Side-chain substitutions in a minibinder against ribosomal protein uS7

The target was the bacterial small ribosomal subunit protein uS7.

Target sequence: MSRKSRKIKKKVSIDAKYSSRVIAKFVNRMMYDGKKSISEAIIYNSIDMLAEKLEENDKVAVFSKALDNIKPLVEVRSRRVGGATYQVPVEVREERREALAMKWIISAARKSSGKSMQEKLANELVNSYNSTGVAFKKKEDTHRMAEANRAFTHYRW

Starting binder sequence: GDDDDDDDGESALLAKVMASAVPNIQAIRAADPGAVNPAAVKEAFDFLRDNGVDAFIEYLKSR

In silico complex, binder last:
């Protein structure tokens, strides 16, 4: 209890605080005009707010769970075969799942109104953690489209 | 409310689901003209409109 922990860092001491590749990627996607420090401040404050509102101690785990809830497993893509265009359900690769989830959370936060960006992002992250909100709805609709398209293929019309 | 998230989101998804079915049905009919029953198509689309996307998915799966 009386011991302070001290992180060993490499180059950028700010990112070393969490040592999380996922948070670093999220910072890059939020970047305003190439200004990393502004994005870092918004995101770190949002994660603090997220953990506080959920009364959870492990900030990285809470953020990761919120993100996981938004990652789509399947989506539809248009394919052309013999001059016809079909909507085909395809499994989403992990790198794209992560990219889509981050994109949808950031977009949802930016479109909300009346608050600072860190508050908007924290609110969307809380909703995402609880399997609700704008980004979660986007994930659900993506899956519902894919499920409907799979059912079309097997239905006897 | 007029704020976009309510019925418009669900109505937009319903329209997209219906629109995505048409090319698949047309492909089946092109491969086998007798494989598509127009009355069954109308019944399924009426069910989608009356009951929503989630119920429609289960309808299609249940056969």
């Amino acid at each position: 209890m009386s011991r302070k922990s001290r992180k060993i860092k490499k180059k950028v001491s700010i990112d070393a605080k969490y040592s999380s590749r996922v948070i670093a990627k999220f910072v890059n996607r939020m970047m305003y005009d190439g200004k990393k420090s502004i994005s870092e401040a918004i995101i770190y404050n949002s994660i603090d707010m997220l953990a506080e509102k959920l009364e959870e101690n492990d900030k990285v785990a809470v953020f990761s769970k919120a993100l996981d809830n938004i990652k789509p497993l399947v989506e539809v893509r248009s394919r052309r075969v013999g001059g016809a265009t079909y909507q085909v359900p395809v499994e989403v690769r992990e790198e794209r799942r992560e990219a889509l989830a981050m994109k949808w959370i950031i977009s949802a936060a930016r479109k909300s109104s009346g608050k600072s960006m860190q508050e908007k992002l924290a609110n969307e992250l809380v909703n995402s953690y609880n399997s609700t909100g704008v980004a979660f709805k986007k994930k659900e609709d993506t899956h519902r489209m894919a499920e409907a398209n799979r059912a079309f293929t097997h239905y006897r019309w | 409310g007029d704020d976009d998230d309510d019925d418009d989101g669900e109505s937009a998804l319903l329209a997209k689901v219906m629109a995505s079915a048409v090319p698949n049905i047309q492909a089946i009919r092109a491969a086998d003209p007798g494989a598509v029953n127009p009355a069954a198509v109308k019944e399924a689309f009426d069910f989608l409109r009356d009951n929503g996307v989630d119920a429609f998915i289960e309808y299609l799966k249940s056969r």

None of these binders was made or assayed, so all structures and binding effects are computed predictions.

The first candidate carried Tyr59→Ala in the binder's third helix, where the tyrosine only grazed the target's Tyr155. The variant was predicted to be a worse binder than the starting design, which remained the template. Ala59 had no lasting target contact, and the binder's Glu10, Ser20 and Leu60 lost interactions too. The ring may have helped position its surroundings more than its light contact suggested.

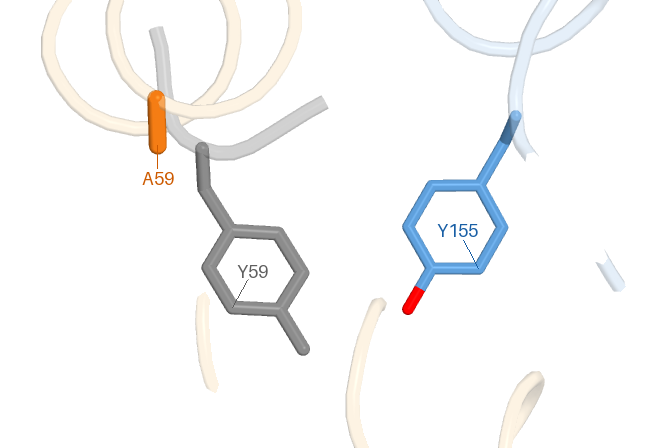
Tyr59→Ala beside target Tyr155, with the old side chain in gray, the new one in orange and target residues in blue. Here and below, any dashes link polar atoms that lie close in one sampled model; the text counts only contacts that most of the models share.

Next came Leu13→Phe/Ala21→Leu in the first helix. Leu13 had rested against target Asp141, Arg144 and Met145, and Ala21 against target Phe152. Basically, the pair pushed predicted binding upward, and this became the template. Phe13 kept the same partners, Leu21 also reached target Asn149, and the binder's Ile25 and Phe45 now met Phe152. Larger hydrophobic side chains probably filled the interface better, though this candidate could not divide the credit.

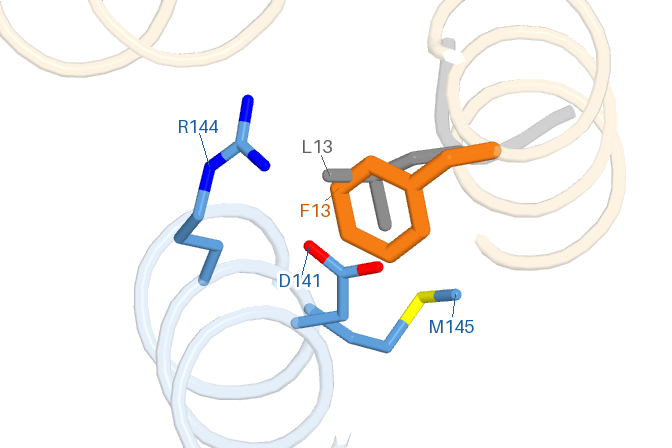
Leu13→Phe with target Asp141, Arg144 and Met145.

Phe56→Ile/Arg63→Trp changed a third-helix residue that lay against target Phe152 and the terminal residue, which lay against target Tyr155. For this pair, the model expected binding to fall sharply, and the template was kept. No reliable bound arrangement emerged, so there were no new contacts to read. Losing the aromatic pairing with Phe152 or adding a bulky terminal ring could each have been responsible.

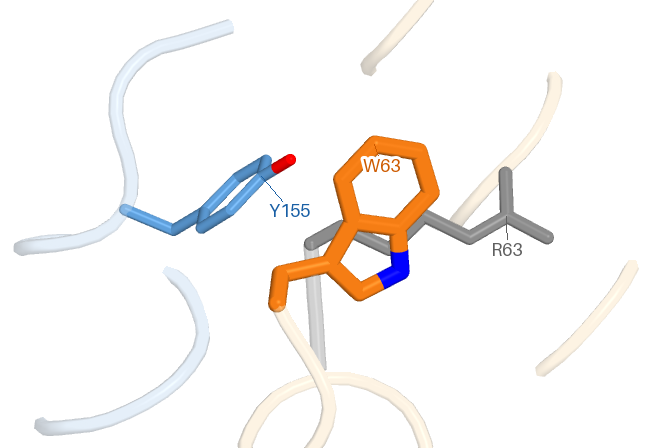
Arg63→Trp near target Tyr155.

Asp5→Glu/Tyr59→Ala combined a change in the acidic N-terminal tail, which had no persistent target contact, with removal of the ring that brushed target Tyr155. Swapping these in was predicted to leave a weaker binder, so neither was kept. Neither new residue engaged the target, and the binder's Ile25 and Leu60 lost touch with target Trp157. Since Ala59 had already been unfavorable alone, it was the likelier cause.

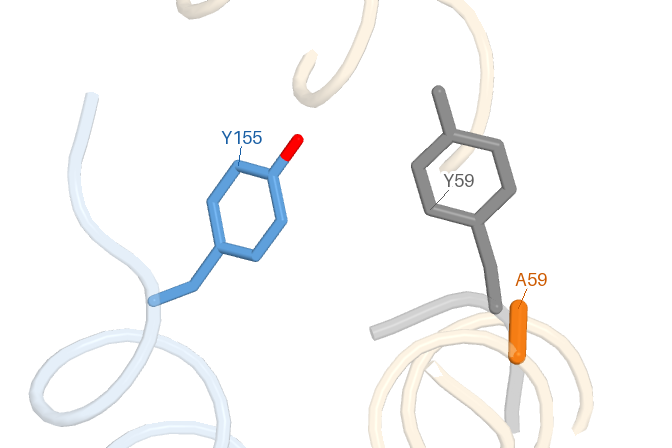
Tyr59→Ala next to target Tyr155.

In Leu21→Ala/Asn24→Gln, the original leucine touched target Asn149 and Phe152, while the asparagine touched Phe152 and hydrogen-bonded to Asn149 and the backbone of target Gln87. The predicted consequence was roughly preserved binding, and the template stood. Ala21 retained only Phe152, while Gln24 kept the hydrogen bonds and added packing on target Tyr86. Either the longer amide offset the smaller side chain at 21, or neither change mattered much.

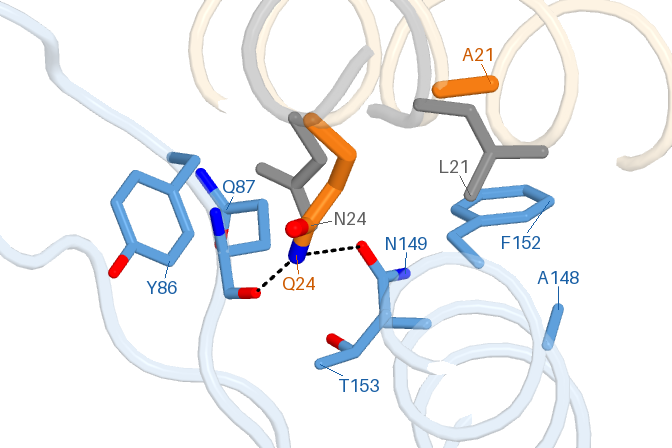
Leu21→Ala/Asn24→Gln among target Tyr86, Gln87, Ala148, Asn149, Phe152 and Thr153.

Tyr59→Trp enlarged the binder ring that skimmed target Tyr155. This variant was modelled as about as good a binder as the template and was not adopted. The indole made fuller contact with Tyr155, but the binder's Val36 and Leu60 came away from target Trp157. In this background, the gain and losses may have cancelled.

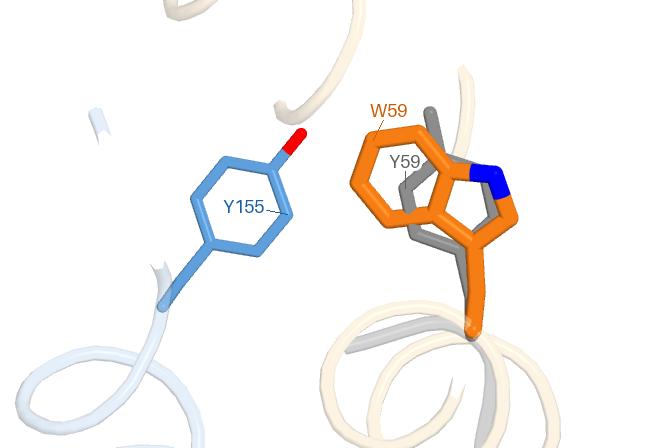
Tyr59→Trp alongside target Tyr155.

Asp50→Asn removed a charge from the binder's second helix, at a position with no regular target partner. It moved predicted binding essentially nowhere, and the template was unchanged. Asn50 also stayed clear of the target, which probably explained the indifference, although some packing elsewhere on target Phe152 and Trp157 dropped out.

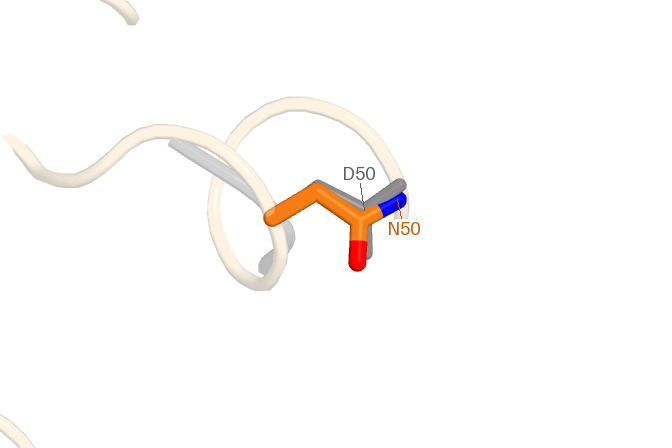
Asp50→Asn, with no target residue near enough to be drawn.

Leu60→Ile/Arg63→Phe altered the binder's C-terminal end. Leu60 had nestled among target Ala151, Phe152, Tyr155 and Trp157, and Arg63 had leaned on Tyr155. The model expected binding to fall, and both substitutions were dropped. Phe63 still met Tyr155, but Ile60 no longer reached Phe152 or Trp157. Isoleucine branches closer to the backbone and may have fitted this aromatic patch less well, though a cost from Phe63 could not be excluded.

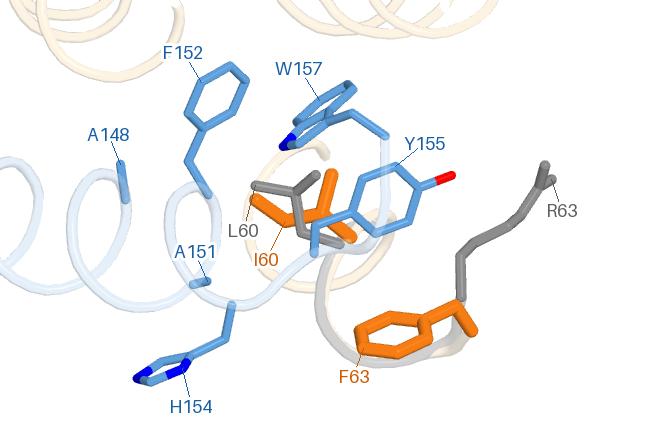
Leu60→Ile/Arg63→Phe with target Ala148, Ala151, Phe152, His154, Tyr155 and Trp157.

Ile25→Gln/Ile57→Leu replaced a first-helix residue touching target Phe152 and Trp157 and a third-helix residue touching target Glu147 and Ala148. Swapping in the pair gave a weaker predicted binder, and the template stayed. Leu57 kept both partners, whereas Gln25 kept only Phe152. A polar amide may have been awkward between aromatic rings, but the changed shape at 57 might also have mattered.

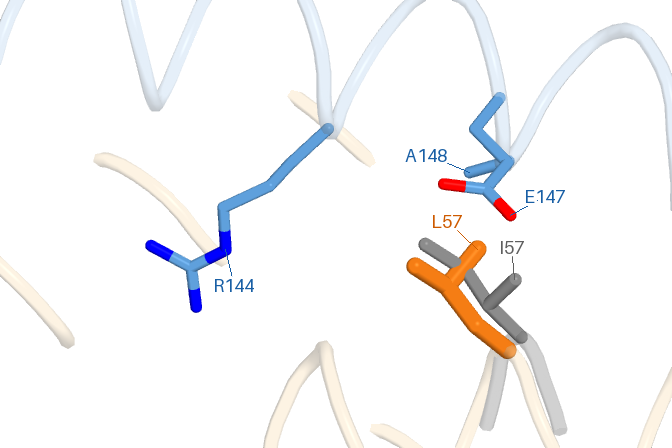
Ile57→Leu facing target Arg144, Glu147 and Ala148.

Glu10→Ala/Ala35→Ser came next. The binder's Glu10 formed a salt bridge with target Arg144 but also sat near the like-charged target Asp141, and Ala35, in a loop, just brushed target Trp157. The computed consequence was binding at about the same level, so the template was retained. Ala10 made no lasting contact, and Ser35 remained marginal. Relief from repulsion may have compensated for the missing salt bridge, and the binder's Asp54 now also packed against Arg144.

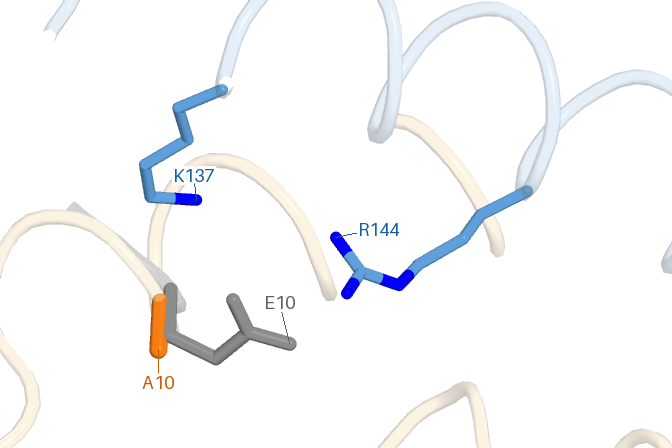
Glu10→Ala near target Lys137 and Arg144.

Pro23→Gln/Arg63→Gln replaced a first-helix proline that hardly reached target Thr85 and the terminal arginine lying on target Tyr155. This variant was predicted to be a better binder and became the template. Gln23 hydrogen-bonded to target Gln87, the neighboring Asn24 gained packing on target Tyr86 and Gln87, and Gln63 stayed on Tyr155. A better fit to this target strand was a plausible reason, as was a more regular helix without proline, but neither substitution was tried alone.

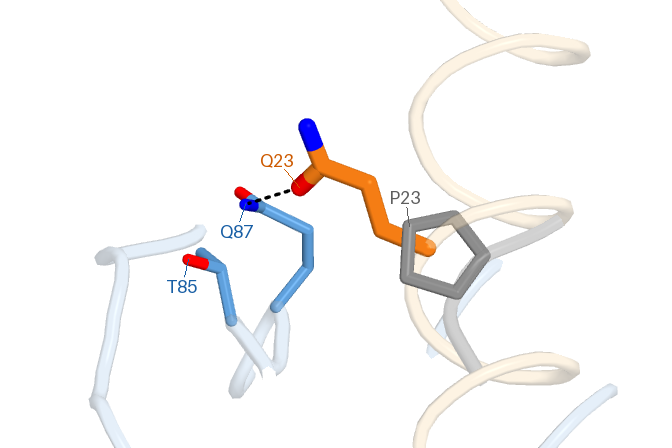
Pro23→Gln with target Thr85 and Gln87.

Asp54→Ala removed the third-helix carboxylate that formed a salt bridge with target Arg144. Basically, it pushed predicted binding downward and was not carried forward. Ala54 had no stable target partner, and no other contacts changed. That made the lost charge pair the most likely explanation.

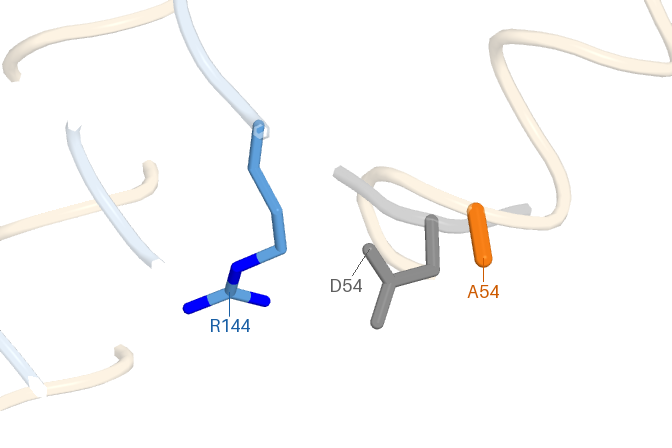
Asp54→Ala opposite target Arg144.

Val17→Trp put a much larger side chain in the binder's first helix, where valine sat against target Met145. The model expected binding to fall steeply, and the template was left as it was. The complex could not be modelled with confidence. Presumably there was too little room for an indole so close to the target helix.

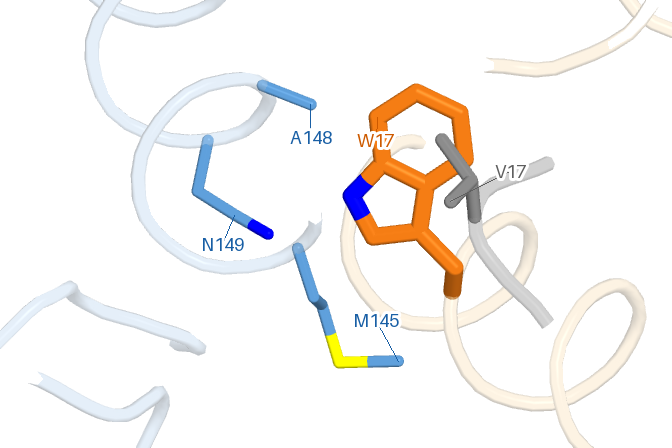
Val17→Trp with target Met145, Ala148 and Asn149.

Phe13→Tyr/Val41→Ala changed the ring lying on target Asp141, Arg144 and Met145, along with a second-helix valine on target Trp157. Swapping these in was predicted to leave a much weaker binder, and neither was retained. Tyr13 hydrogen-bonded to the backbone of Asp141 and Met145 but stopped packing on Met145, and the binder's Glu10 lost its bridge to Arg144. Ala41 still touched Trp157, though the binder's Ala44 no longer did. The cost could have come from burying a hydroxyl, thinning the packing around Trp157, or both.

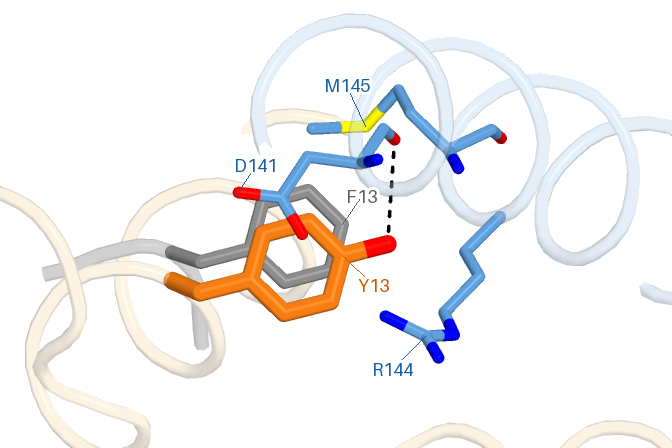
Phe13→Tyr against target Asp141, Arg144 and Met145.

Glu10→Asp shortened a binder side chain that, in the current template, bridged target Lys137 and Arg144 while lying near target Asp141. The predicted consequence was weakened binding, so glutamate stayed. Asp10 paired only with Lys137. Losing Arg144 was an incomplete explanation, because the earlier Ala10 candidate had lost it without an evident penalty. Aspartate's poor helix propensity compared with glutamate or alanine may have contributed.

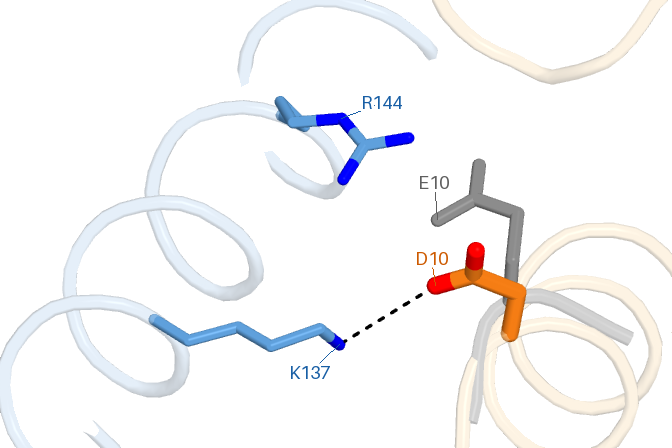
Glu10→Asp with target Lys137 and Arg144.

Tyr59→Trp was then tried on the template containing Gln23 and Gln63, where the tyrosine still made only glancing contact with target Tyr155. The variant was modelled as a better binder and became the new template. Trp59 packed on Tyr155, the binder's Ala40 gained packing and a backbone hydrogen bond with that same residue, and its Ile28 reached target Trp157. The substitution had been neutral earlier, so its benefit apparently depended on context, perhaps on having glutamine instead of arginine at nearby position 63.

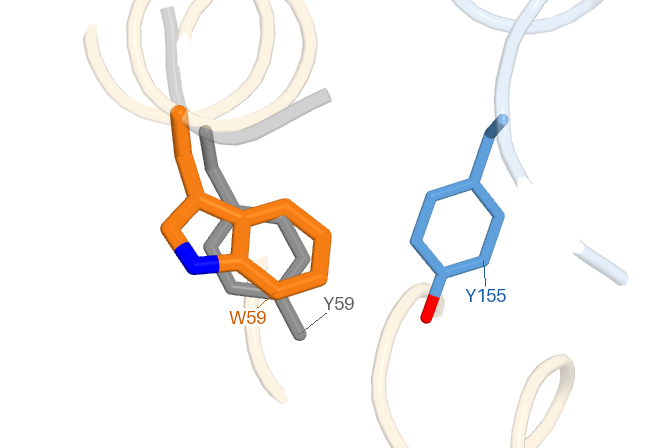
Tyr59→Trp and target Tyr155.

Phe13→Leu restored the starting residue at the binder position covering target Asp141, Arg144 and Met145. It pushed predicted binding downward, and phenylalanine was kept. Leu13 missed Met145, and the binder's Leu21, Ile25 and Ile28 each lost a contact, although some new ones formed. This isolated comparison supported a contribution from Phe13 itself, probably because its broad ring covered the target helix better.

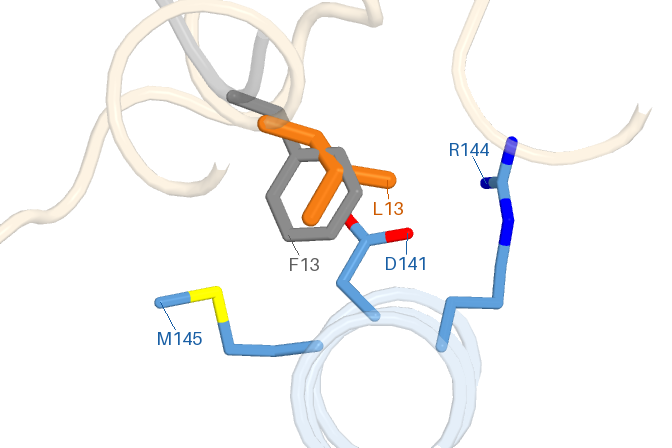
Phe13→Leu beside target Asp141, Arg144 and Met145.

Ile25→Ala/Ala30→Arg changed a binder residue touching target Phe152 and Trp157 and another with no consistent target contact. The model expected binding to hold roughly level, and the template was kept. Ala25 retained Trp157, the binder's Val36 also came onto that ring, and Arg30 found no partner. Bulk at 25 thus seemed dispensable, suggesting that the earlier Gln25/Leu57 penalty came from polarity at 25 or from the change at 57.

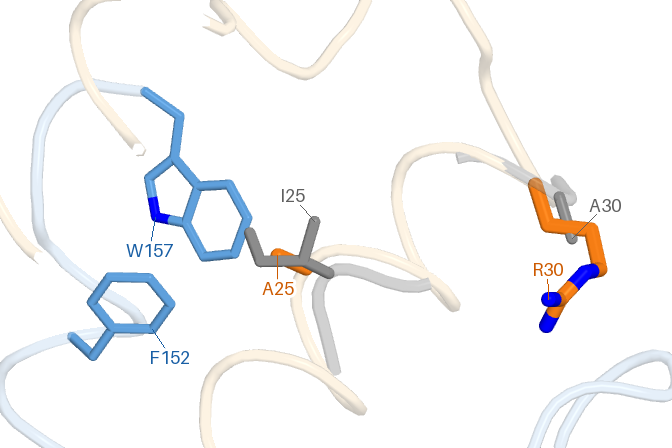
Ile25→Ala/Ala30→Arg with target Phe152 and Trp157.

The best design overall carried Leu13→Phe/Ala21→Leu/Pro23→Gln/Tyr59→Trp/Arg63→Gln. It was predicted to bind far better than the starting design, with a confidently modelled interface.

Final binder sequence: GDDDDDDDGESAFLAKVMASLVQNIQAIRAADPGAVNPAAVKEAFDFLRDNGVDAFIEWLKSQ

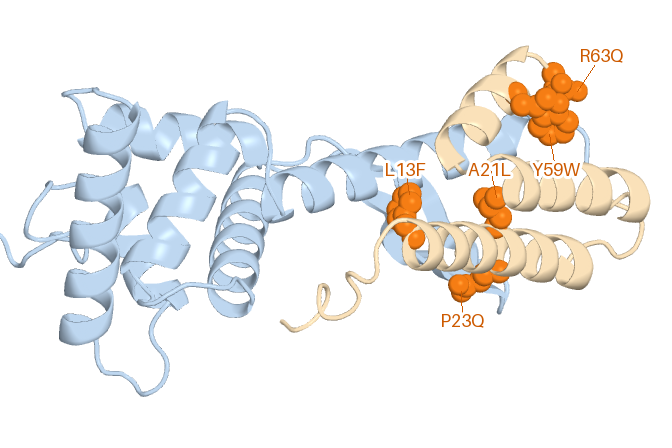
The whole final complex, with the target in pale blue, the binder in pale orange and side chains differing from the start as orange spheres.

Overall, the predictions favored close hydrophobic coverage of the target's C-terminal helix and aromatic tail. On the binder, that meant phenylalanine at 13 over target Asp141, Arg144 and Met145, a compact residue such as valine at 17, and an aromatic ring at 59 by target Tyr155, with tryptophan preferred in the final background. Val41, Phe56 and Leu60 looked worth keeping for the target's aromatic patch, as did Ile57 along its helix, though each was changed only as part of a pair. Positions 21 and 25 accepted alanine in the combinations tried.

Among polar contacts, the predictions favored aspartate at binder position 54 for target Arg144, and the Gln23/Gln63 combination. Amides at 23 and 24 suited target Gln87, with Ser20 and Asn24 hydrogen-bonding to target Asn149. The salt bridges from binder Glu10 appeared less essential.

The predictions argued against tryptophan at binder position 17, aspartate at 10, leucine at 13, and alanine at 54 or 59. Tyrosine at 13, glutamine at 25 and aromatic residues at 63 were also suspect, but only on evidence from paired substitutions.